Redesigning an antibody against a Devosia PIN domain protein

The target is a PIN domain-containing protein from an unclassified Devosia.

Target sequence: MLGVDTNVLVRFFVRDDEDQFSQAERLIGGAGSGTLFISPIVMVELNWVLRRVYRYSRQEVMDVLQGMTEFRQFQLGKREMITEALSLASASGVDFSDALIALLDREAGCTATVTFDVRALRLEQMLAVGEALN

Starting antibody Fv, numbered sequentially along each chain: VH: QVQLVESGGGVVQPGRSLRLSCAASGFDFSDYNMHWVRQAPGKGLEWVAIIWYDGSKKYYADSVKGRFTISRDNSKNTLHLQMNSLRAEDTAIYYCARSKRLSKPWFGKYSMGVWGQGTTVTVSS VL: QSVLTQPPSVSEAPRQRVTISCSGSSSYDGGFTVNWYQQFPGKAPKLLIYYNNAYISGVSDRFSGSKSGTSASLAISGLQSEDEAYYYCAAWDKSHKRLVFGGGTKLTVL

Predicted starting complex, target first:
């Protein structure tokens, strides 16, 4: 089983370099079920890179991340939590990474996750810093 | 409750025209690339055409190029196929098909996850 | 020439495993990337697998795909009588900007 770094996924999905795309495609397309490990950190990093570096729309990034849950080649670290985070992000319009932070904090026993991010407050798990100080 | 319903099939003479329609419901039509696929009696599947979600690109099978025109009206959630100069070999069931909602990954737009039940076109000579 | 070659038929006993091959060329997009469709007589096709082996919700995990070079395979394990159908591979020919279906394979469960 091999771990996959974010830049391999970027070459594969974006295809901004045909030579490296070809190598990434041979790796991913030829892989057996569950033979490629994807860290939750890689999922978060991919979300950021596609949004910030490649200017993908919010829905375009969500389509990519949802597609990754469908690849049988991938062994996703924290798969059930990743799937839940994608569902929350889609339903509430929050960022995938914020949804995943909230779920990880809940798993750790946190009653809420404090934030300054107004959009993230759409999640039930999120609490404004000002509200937490009261 | 995602649904595609084709209409406009029928029996026509060679050289005539038909216009097929596909009504879409239960999803955001403008997020998806759309296809027409046909199947002649007793034969396999034959891809006919694709149109991009925004109508910006259209591609056709060589067998229909210059005779068929794919179009869409996103305000009415409809896909169309204008079939001109029909030939006996165009006799088939015509399916409307929707891609997956993977607008950026290069492979998703060619993966037809939702299909209608088809409409029959018979070109009798 | 953009041809996807499938065997016209395959057969196997219940509970066994069968594979259906699809041979193409490097002219297809992604170095030969296939989708697999199932079709029962008188019914519309159904997408089983996209991008060689990606999961479709509601499709049994008894169906799996693989690829090596310009050859792809659909494997069906634990064969059941309800698996009897036609199976089609499909790929995008980037050079000619068209989707190509294989000729289809009829699966019989003996």
């Amino acid at each position: 089983m091999l771990g996959v770094d974010t830049n391999v996924l970027v070459r594969f999905f974006v295809r901004d370099d045909e030579d490296q795309f070809s190598q990434a495609e041979r790796l991913i397309g030829g892989a057996g079920s569950g033979t490629l490990f994807i860290s939750p950190i890689v999922m978060v990093e991919l979300n950021w890179v596609l949004r910030r570096v490649y200017r993908y729309s919010r829905q375009e990034v969500m389509d990519v991340l949802q597609g990754m849950t469908e690849f049988r080649q991938f062994q996703l670290g924290k798969r059930e939590m990743i799937t839940e985070a994608l569902s929350l992000a889609s339903a509430s319009g929050v960022d995938f990474s914020d949804a995943l932070i909230a779920l990880l904090d809940r798993e750790a026993g946190c009653t809420a996750t404090v934030t300054f991010d107004v959009r993230a407050l759409r999640l039930e798990q999120m609490l404004a810093v000002g509200e937490a100080l009261n | 409750q995602v649904q595609l319903v084709e209409s406009g099939g029928g029996v026509v003479q060679p050289g005539r025209s038909l216009r097929l329609s596909c009504a879409a419901s239960g999803f955001d039509f403008s997020d998806y690339n759309m296809h027409w696929v046909r199947q002649a009696p007793g034969k396999g599947l034959e891809w006919v055409a694709i149109i991009w979600y925004d109508g910006s690109k259209k591609y056709y099978a060589d067998s229909v190029k210059g005779r068929f025109t794919i179009s869409r009206d996103n305000s009415k959630n409809t896909l169309h196929l204008q079939m001109n100069s029909l030939r006996a070999e165009d006799t088939a069931i015509y399916y409307c098909a929707r891609s997956k909602r993977l607008s950026k990954p290069w492979f998703g737009k060619y993966s037809m996850g939702v299909w209608g039940q088809g409409t029959t076109v018979t070109v009798s000579s | 020439q953009s041809v996807l070659t499938q065997p016209p038929s395959v057969s196997e006993a219940p509970r066994q495993r069968v594979t259906i091959s699809c041979s193409g060329s490097s002219s297809y997009d992604g170095g030969f990337t296939v989708n697999w469709y199932q079709q029962f007589p008188g019914k519309a096709p159904k997408l089983l697998i996209y991008y060689n082996n990606a999961y479709i919700s509601g499709v049994s995990d008894r169906f799996s795909g693989s690829k090596s070079g310009t050859s792809a395979s659909l494997a069906i394990s634990g064969l059941q009588s309800e698996d009897e159908a036609y199976y089609y591979c499909a790929a995008w020919d980037k050079s000619h900007k068209r989707l190509v279906f294989g000729g289809g394979t009829k699966l019989t469960v003996l």

Every structure and binding effect described here is a computed prediction, and none has been measured.

We begin with VL Y50K. Honestly, this mutant looks like a big step backward in predicted binding. Y50 is a framework residue that packs against the target's E70 and hydrogen-bonds to it. Lysine might seem a natural partner for a glutamate, but the variant cannot be placed on the target with confidence. The likely lesson is that an opposite charge does not replace the shape and hydroxyl of a tyrosine.

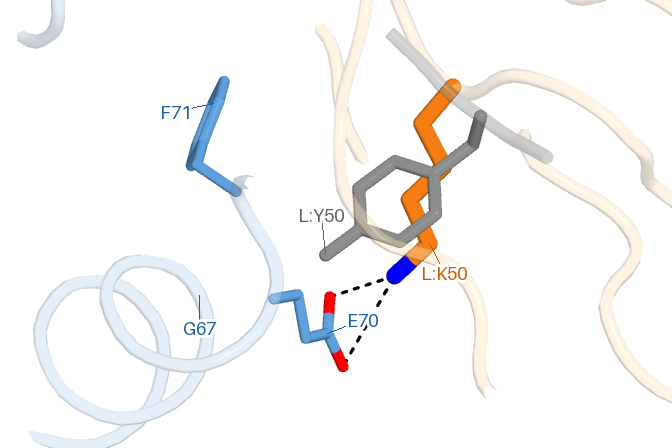
VL Y50K near target G67, E70 and F71, with the old side chain in gray, the new one in orange and the target's residues in blue. Each close-up shows one of several predicted models, with close polar atoms joined by dashes; the text counts only contacts that most of the models share.

For the VL Y51W/Y55N variant, binding probably deteriorates sharply. Both tyrosines belong to CDR-L2. Y51 lies against target F12, I28, G29 and F71, hydrogen-bonding to E25 and the G29 backbone. Y55 rests on target E70 and R72 and makes a backbone-to-backbone hydrogen bond with E70. One site gains bulk and the other loses its ring, but with no reliable pose we cannot divide the blame.

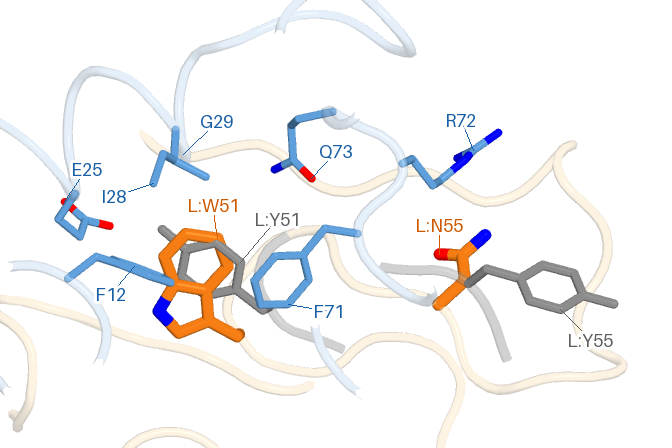
VL Y51W/Y55N with target F12, E25, I28, G29, F71 and R72.

The predicted effect of VH K100R/K104S on binding, judged against the current lead, is a reduction. These CDR-H3 lysines form salt bridges, K100 with target E70 and K104 with target E60, and K104 also leans on target Y56. Arginine keeps its site positive, whereas serine gives up both charge and reach. That makes K104S a plausible culprit, though the pose is uncertain and neither change is tested alone.

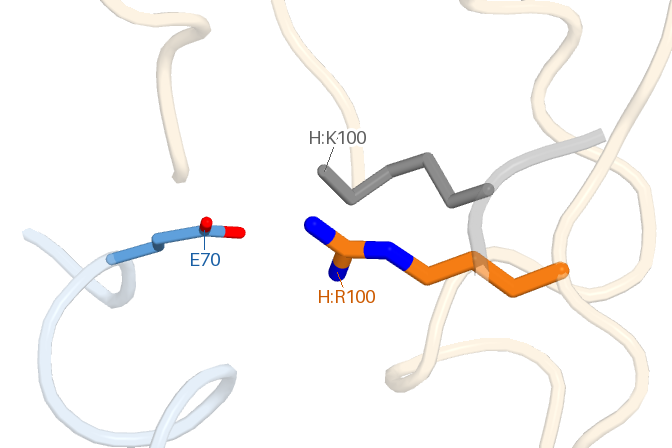
VH K100R, laid onto the earlier design's pose, beside target E70.

The VH L102P variant, set against the current lead, is predicted to be a weaker binder. L102, in CDR-H3, only grazes target D63, and proline makes no lasting contact. Farther along the loop, VH W106 comes away from target R15. Proline restricts the backbone and removes its amide hydrogen, so the cost may lie in the shape of the loop.

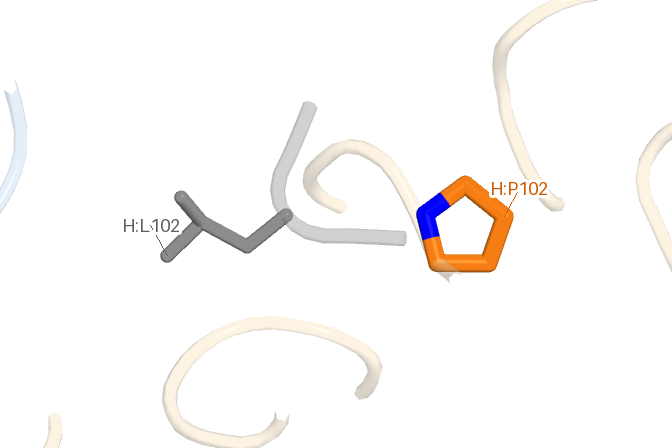
VH L102P, with no target residue close enough to be drawn.

What we model next is VH F107N, and it appears to impair binding. This CDR-H3 phenylalanine nestles against three of the target's own, F12, F13 and F71. Small, polar asparagine keeps none of those contacts, and VH K104 and W106 lose their packing on target E60 and R15, respectively. The aromatic cluster seems to need a large nonpolar partner, which may also steady the loop.

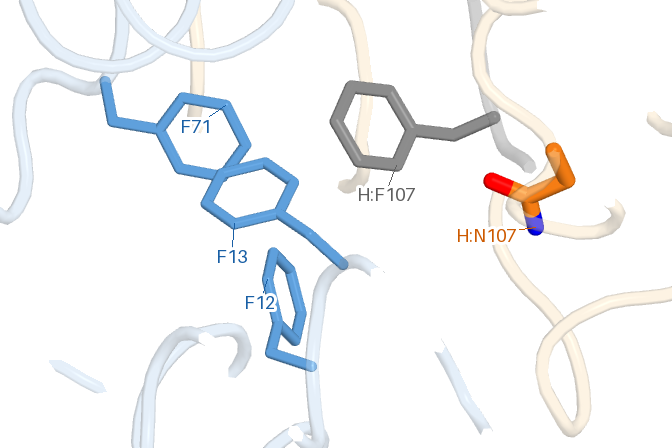
VH F107N with target F12, F13 and F71.

The VL G31K variant shows reduced binding in the prediction. The CDR-L1 glycine just brushes target E25, while lysine packs on target R15 and forms a salt bridge with E18. But the whole pose shifts. Although VL N53 gains a backbone hydrogen bond to target Q73, VH W106 loses its hydrogen bond and packing with F12, and VL Y51 leaves G29. The new salt bridge apparently does not pay for what is displaced.

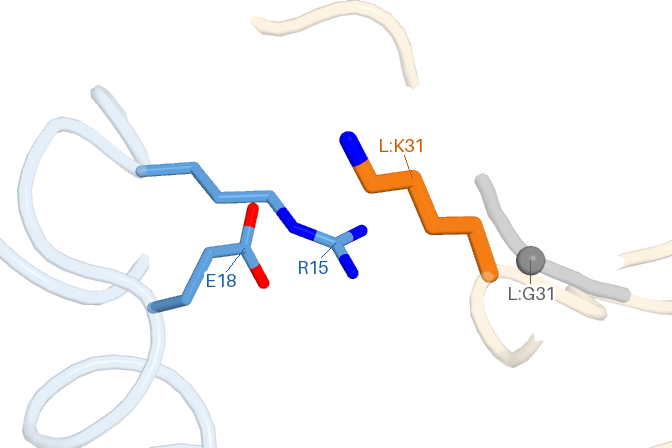
VL G31K with target R15 and E18.

Honestly, the VL Y55F mutant looks like a step backward in modeled binding. Only a hydroxyl is removed, and the ring still rests on target R72, yet both the packing and the backbone hydrogen bond with target E70 disappear. That bond never used the hydroxyl, so I would infer that this side chain influences how the CDR-L2 backbone sits.

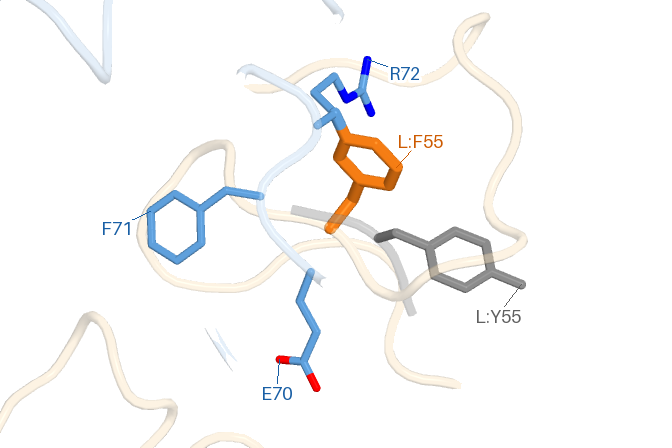
VL Y55F with target E70, F71 and R72.

For the VL Y50R variant, binding probably deteriorates a great deal. Arginine offers target E70 a positive charge and several hydrogen-bond donors in place of the tyrosine's packing and hydrogen bond. As with lysine, no trustworthy pose emerges. Together, the two designs suggest that this framework site favors a rigid, neutral ring over a long, charged chain.

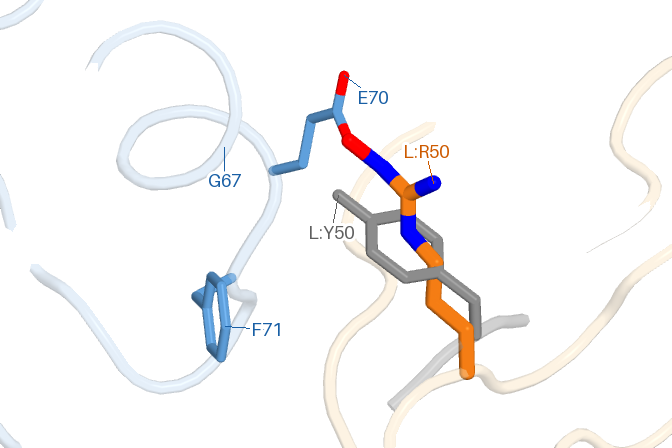
VL Y50R with target G67, E70 and F71.

The computed effect of VL G30F on binding is a reduction. This CDR-L1 glycine lightly touches target F21 and E25, and the new ring packs on E25. VH D31 and W106 gain contacts with target Q59 and F13, respectively, but W106 loses its hydrogen bond to the F12 backbone, and VH K104 stops packing on Y56 and E60. As with G31K, enlarging a glycine here seems to disturb CDR-H3's hold.

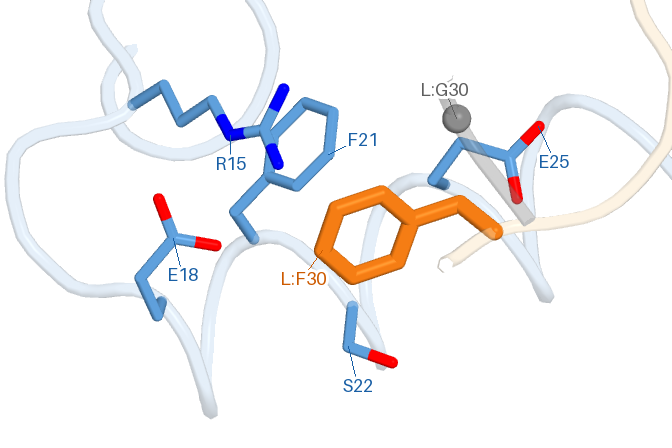
VL G30F with target R15, E18, F21, S22 and E25.

The VH R101F variant, set against the current lead, is predicted to be a much stronger binder. The CDR-H3 arginine packs on target Q59 but forms no salt bridge. Phenylalanine lies instead against D63 and Q66 on the same target helix. Its neighbors join in: VH L102 packs on Q59 and makes a backbone hydrogen bond to D63, and VH P105 packs on D63. VL N53 loses a hydrogen bond to target S33. Polar side chains still offer carbon surface to a ring, and this ring seems to seat the loop better. It becomes the current lead.

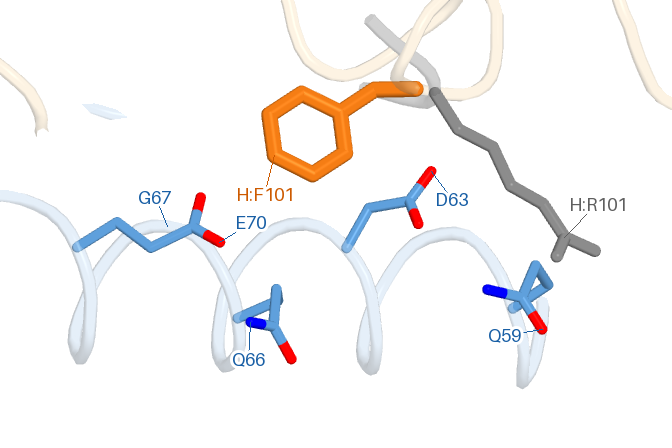
VH R101F with target Q59, D63, Q66, G67 and E70.

On that background we model VL Y55R, and it appears to enhance binding. Arginine retains the backbone hydrogen bond with target E70 and the packing on R72, despite bringing two positive charges together. It loses the tyrosine's packing on E70, but VL S57 gains a backbone hydrogen bond to that residue. VL N53 and F63 give up backbone hydrogen bonds to target R72, and VH W106 leaves F13. The contacts do not fully explain the gain, though unlike Y55F this change preserves the backbone link to E70. We carry it forward.

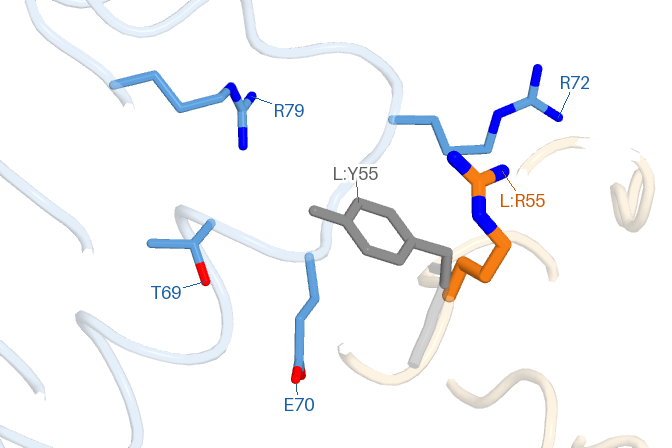
VL Y55R with target T69, E70, R72 and R79.

The VH F101G/L102P variant shows greatly reduced binding in the prediction. In the current lead, F101 covers target D63 and Q66, while L102 packs on Q59 and E60 and bonds to D63 through its backbone. Glycine removes the ring, proline constrains the backbone, and the pose becomes unreliable. Both changes could contribute, since each position improved matters or suffered on its own earlier: 101 gained from the ring, and 102 lost with proline.

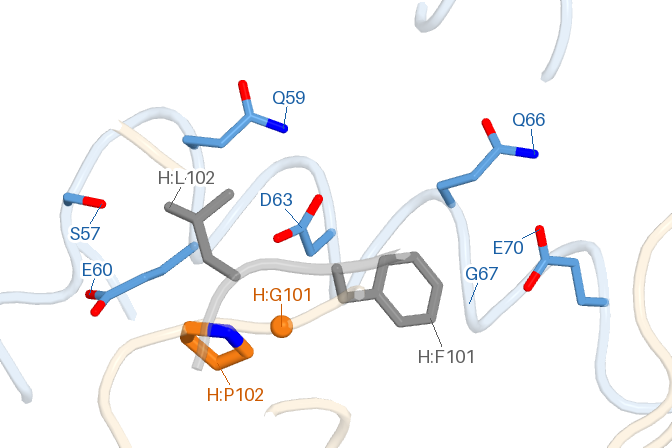
VH F101G/L102P with target Q59, E60, D63, Q66 and E70.

Honestly, VH P105V with VL T33I looks like an improvement in predicted binding. In CDR-H3, P105 packs on target E60 and D63, and valine keeps only D63. In CDR-L1, neither threonine nor isoleucine touches the target consistently. The contacts do not account for this result. A freer backbone or better packing within the antibody might, but we cannot credit either change alone. Both enter the current lead.

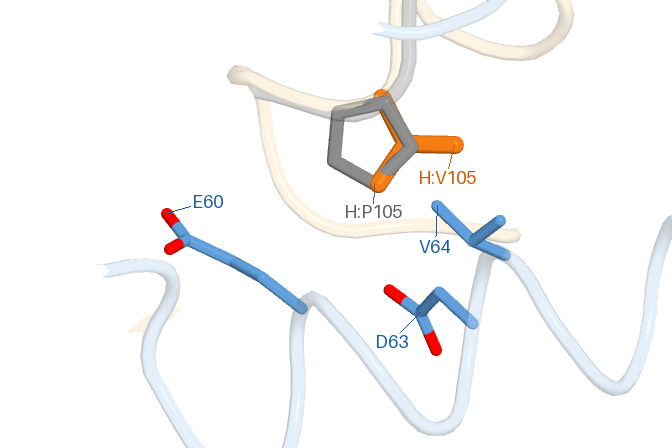
VH P105V with target E60, D63 and V64.

For the VH Y32W/F107R variant, binding probably deteriorates. Y32, in CDR-H1, skims target Q59, and tryptophan finds no stable contact. F107 now sits on target F13, G67 and F71, whereas arginine only brushes V14 and R15. The pose moves. VH L102 gains packing on target D63 and VH V105 on Y56 and E60, but VH F101 leaves Q66 and VH K104 loses its packing on Y56 and E60. Losing the ring at 107 is a plausible cause, given F107N, though Y32W may contribute. The current lead stands.

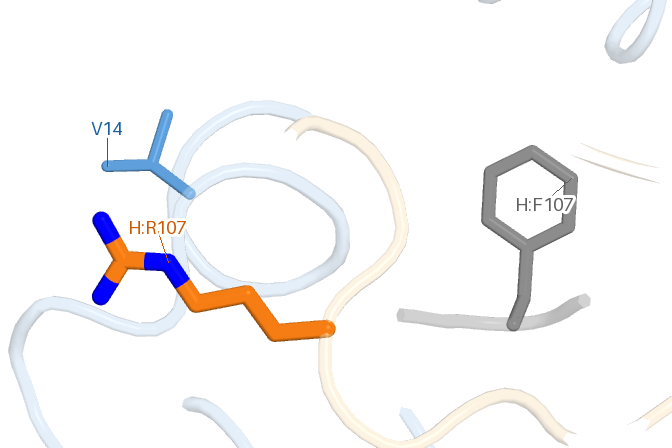
VH F107R with target V14.

The best design overall therefore combines VH R101F/P105V with VL T33I/Y55R. It is predicted to bind far better than the starting antibody, and its interface is modeled with confidence.

Its sequence is: VH: QVQLVESGGGVVQPGRSLRLSCAASGFDFSDYNMHWVRQAPGKGLEWVAIIWYDGSKKYYADSVKGRFTISRDNSKNTLHLQMNSLRAEDTAIYYCARSKFLSKVWFGKYSMGVWGQGTTVTVSS VL: QSVLTQPPSVSEAPRQRVTISCSGSSSYDGGFIVNWYQQFPGKAPKLLIYYNNARISGVSDRFSGSKSGTSASLAISGLQSEDEAYYYCAAWDKSHKRLVFGGGTKLTVL

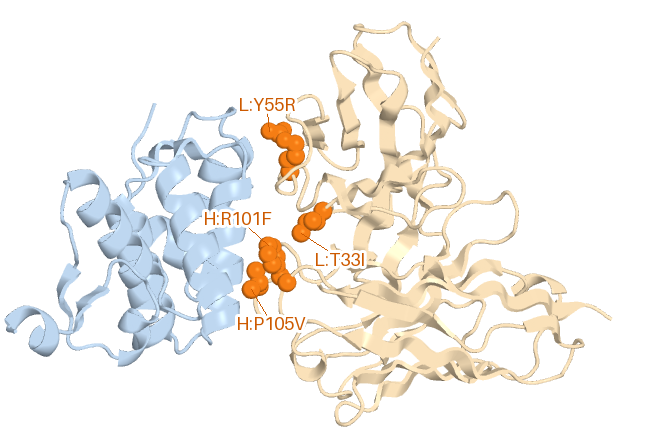
The whole final complex, with the target in pale blue, the antibody in pale orange and the side chains that differ from the start as orange spheres.

So what does this target want? The predictions favor a CDR-H3 with a phenylalanine at VH 101 against target D63 and Q66, a leucine beside it at 102, and another phenylalanine at 107 against target F13 and F71. VH W106, never varied, holds target F12, R15 and F21. Lysines at VH 100 and 104 pair with target E70 and E60. Valine at VH 105 and isoleucine at VL 33 are supported only as a pair.

On the VL side, the predictions favor tyrosine at 50 for target E70, keep tyrosine at 51 against target F12 and F71, and prefer arginine at 55, with the backbone at 55 and 57 bonded to E70. They argue against lysine or arginine at VL 50, phenylalanine at VL 55, bulky replacements for the VL glycines at 30 and 31, proline at VH 102, and polar residues at VH 107. Above all, they favor new contacts that leave the existing hold of CDR-H3 intact.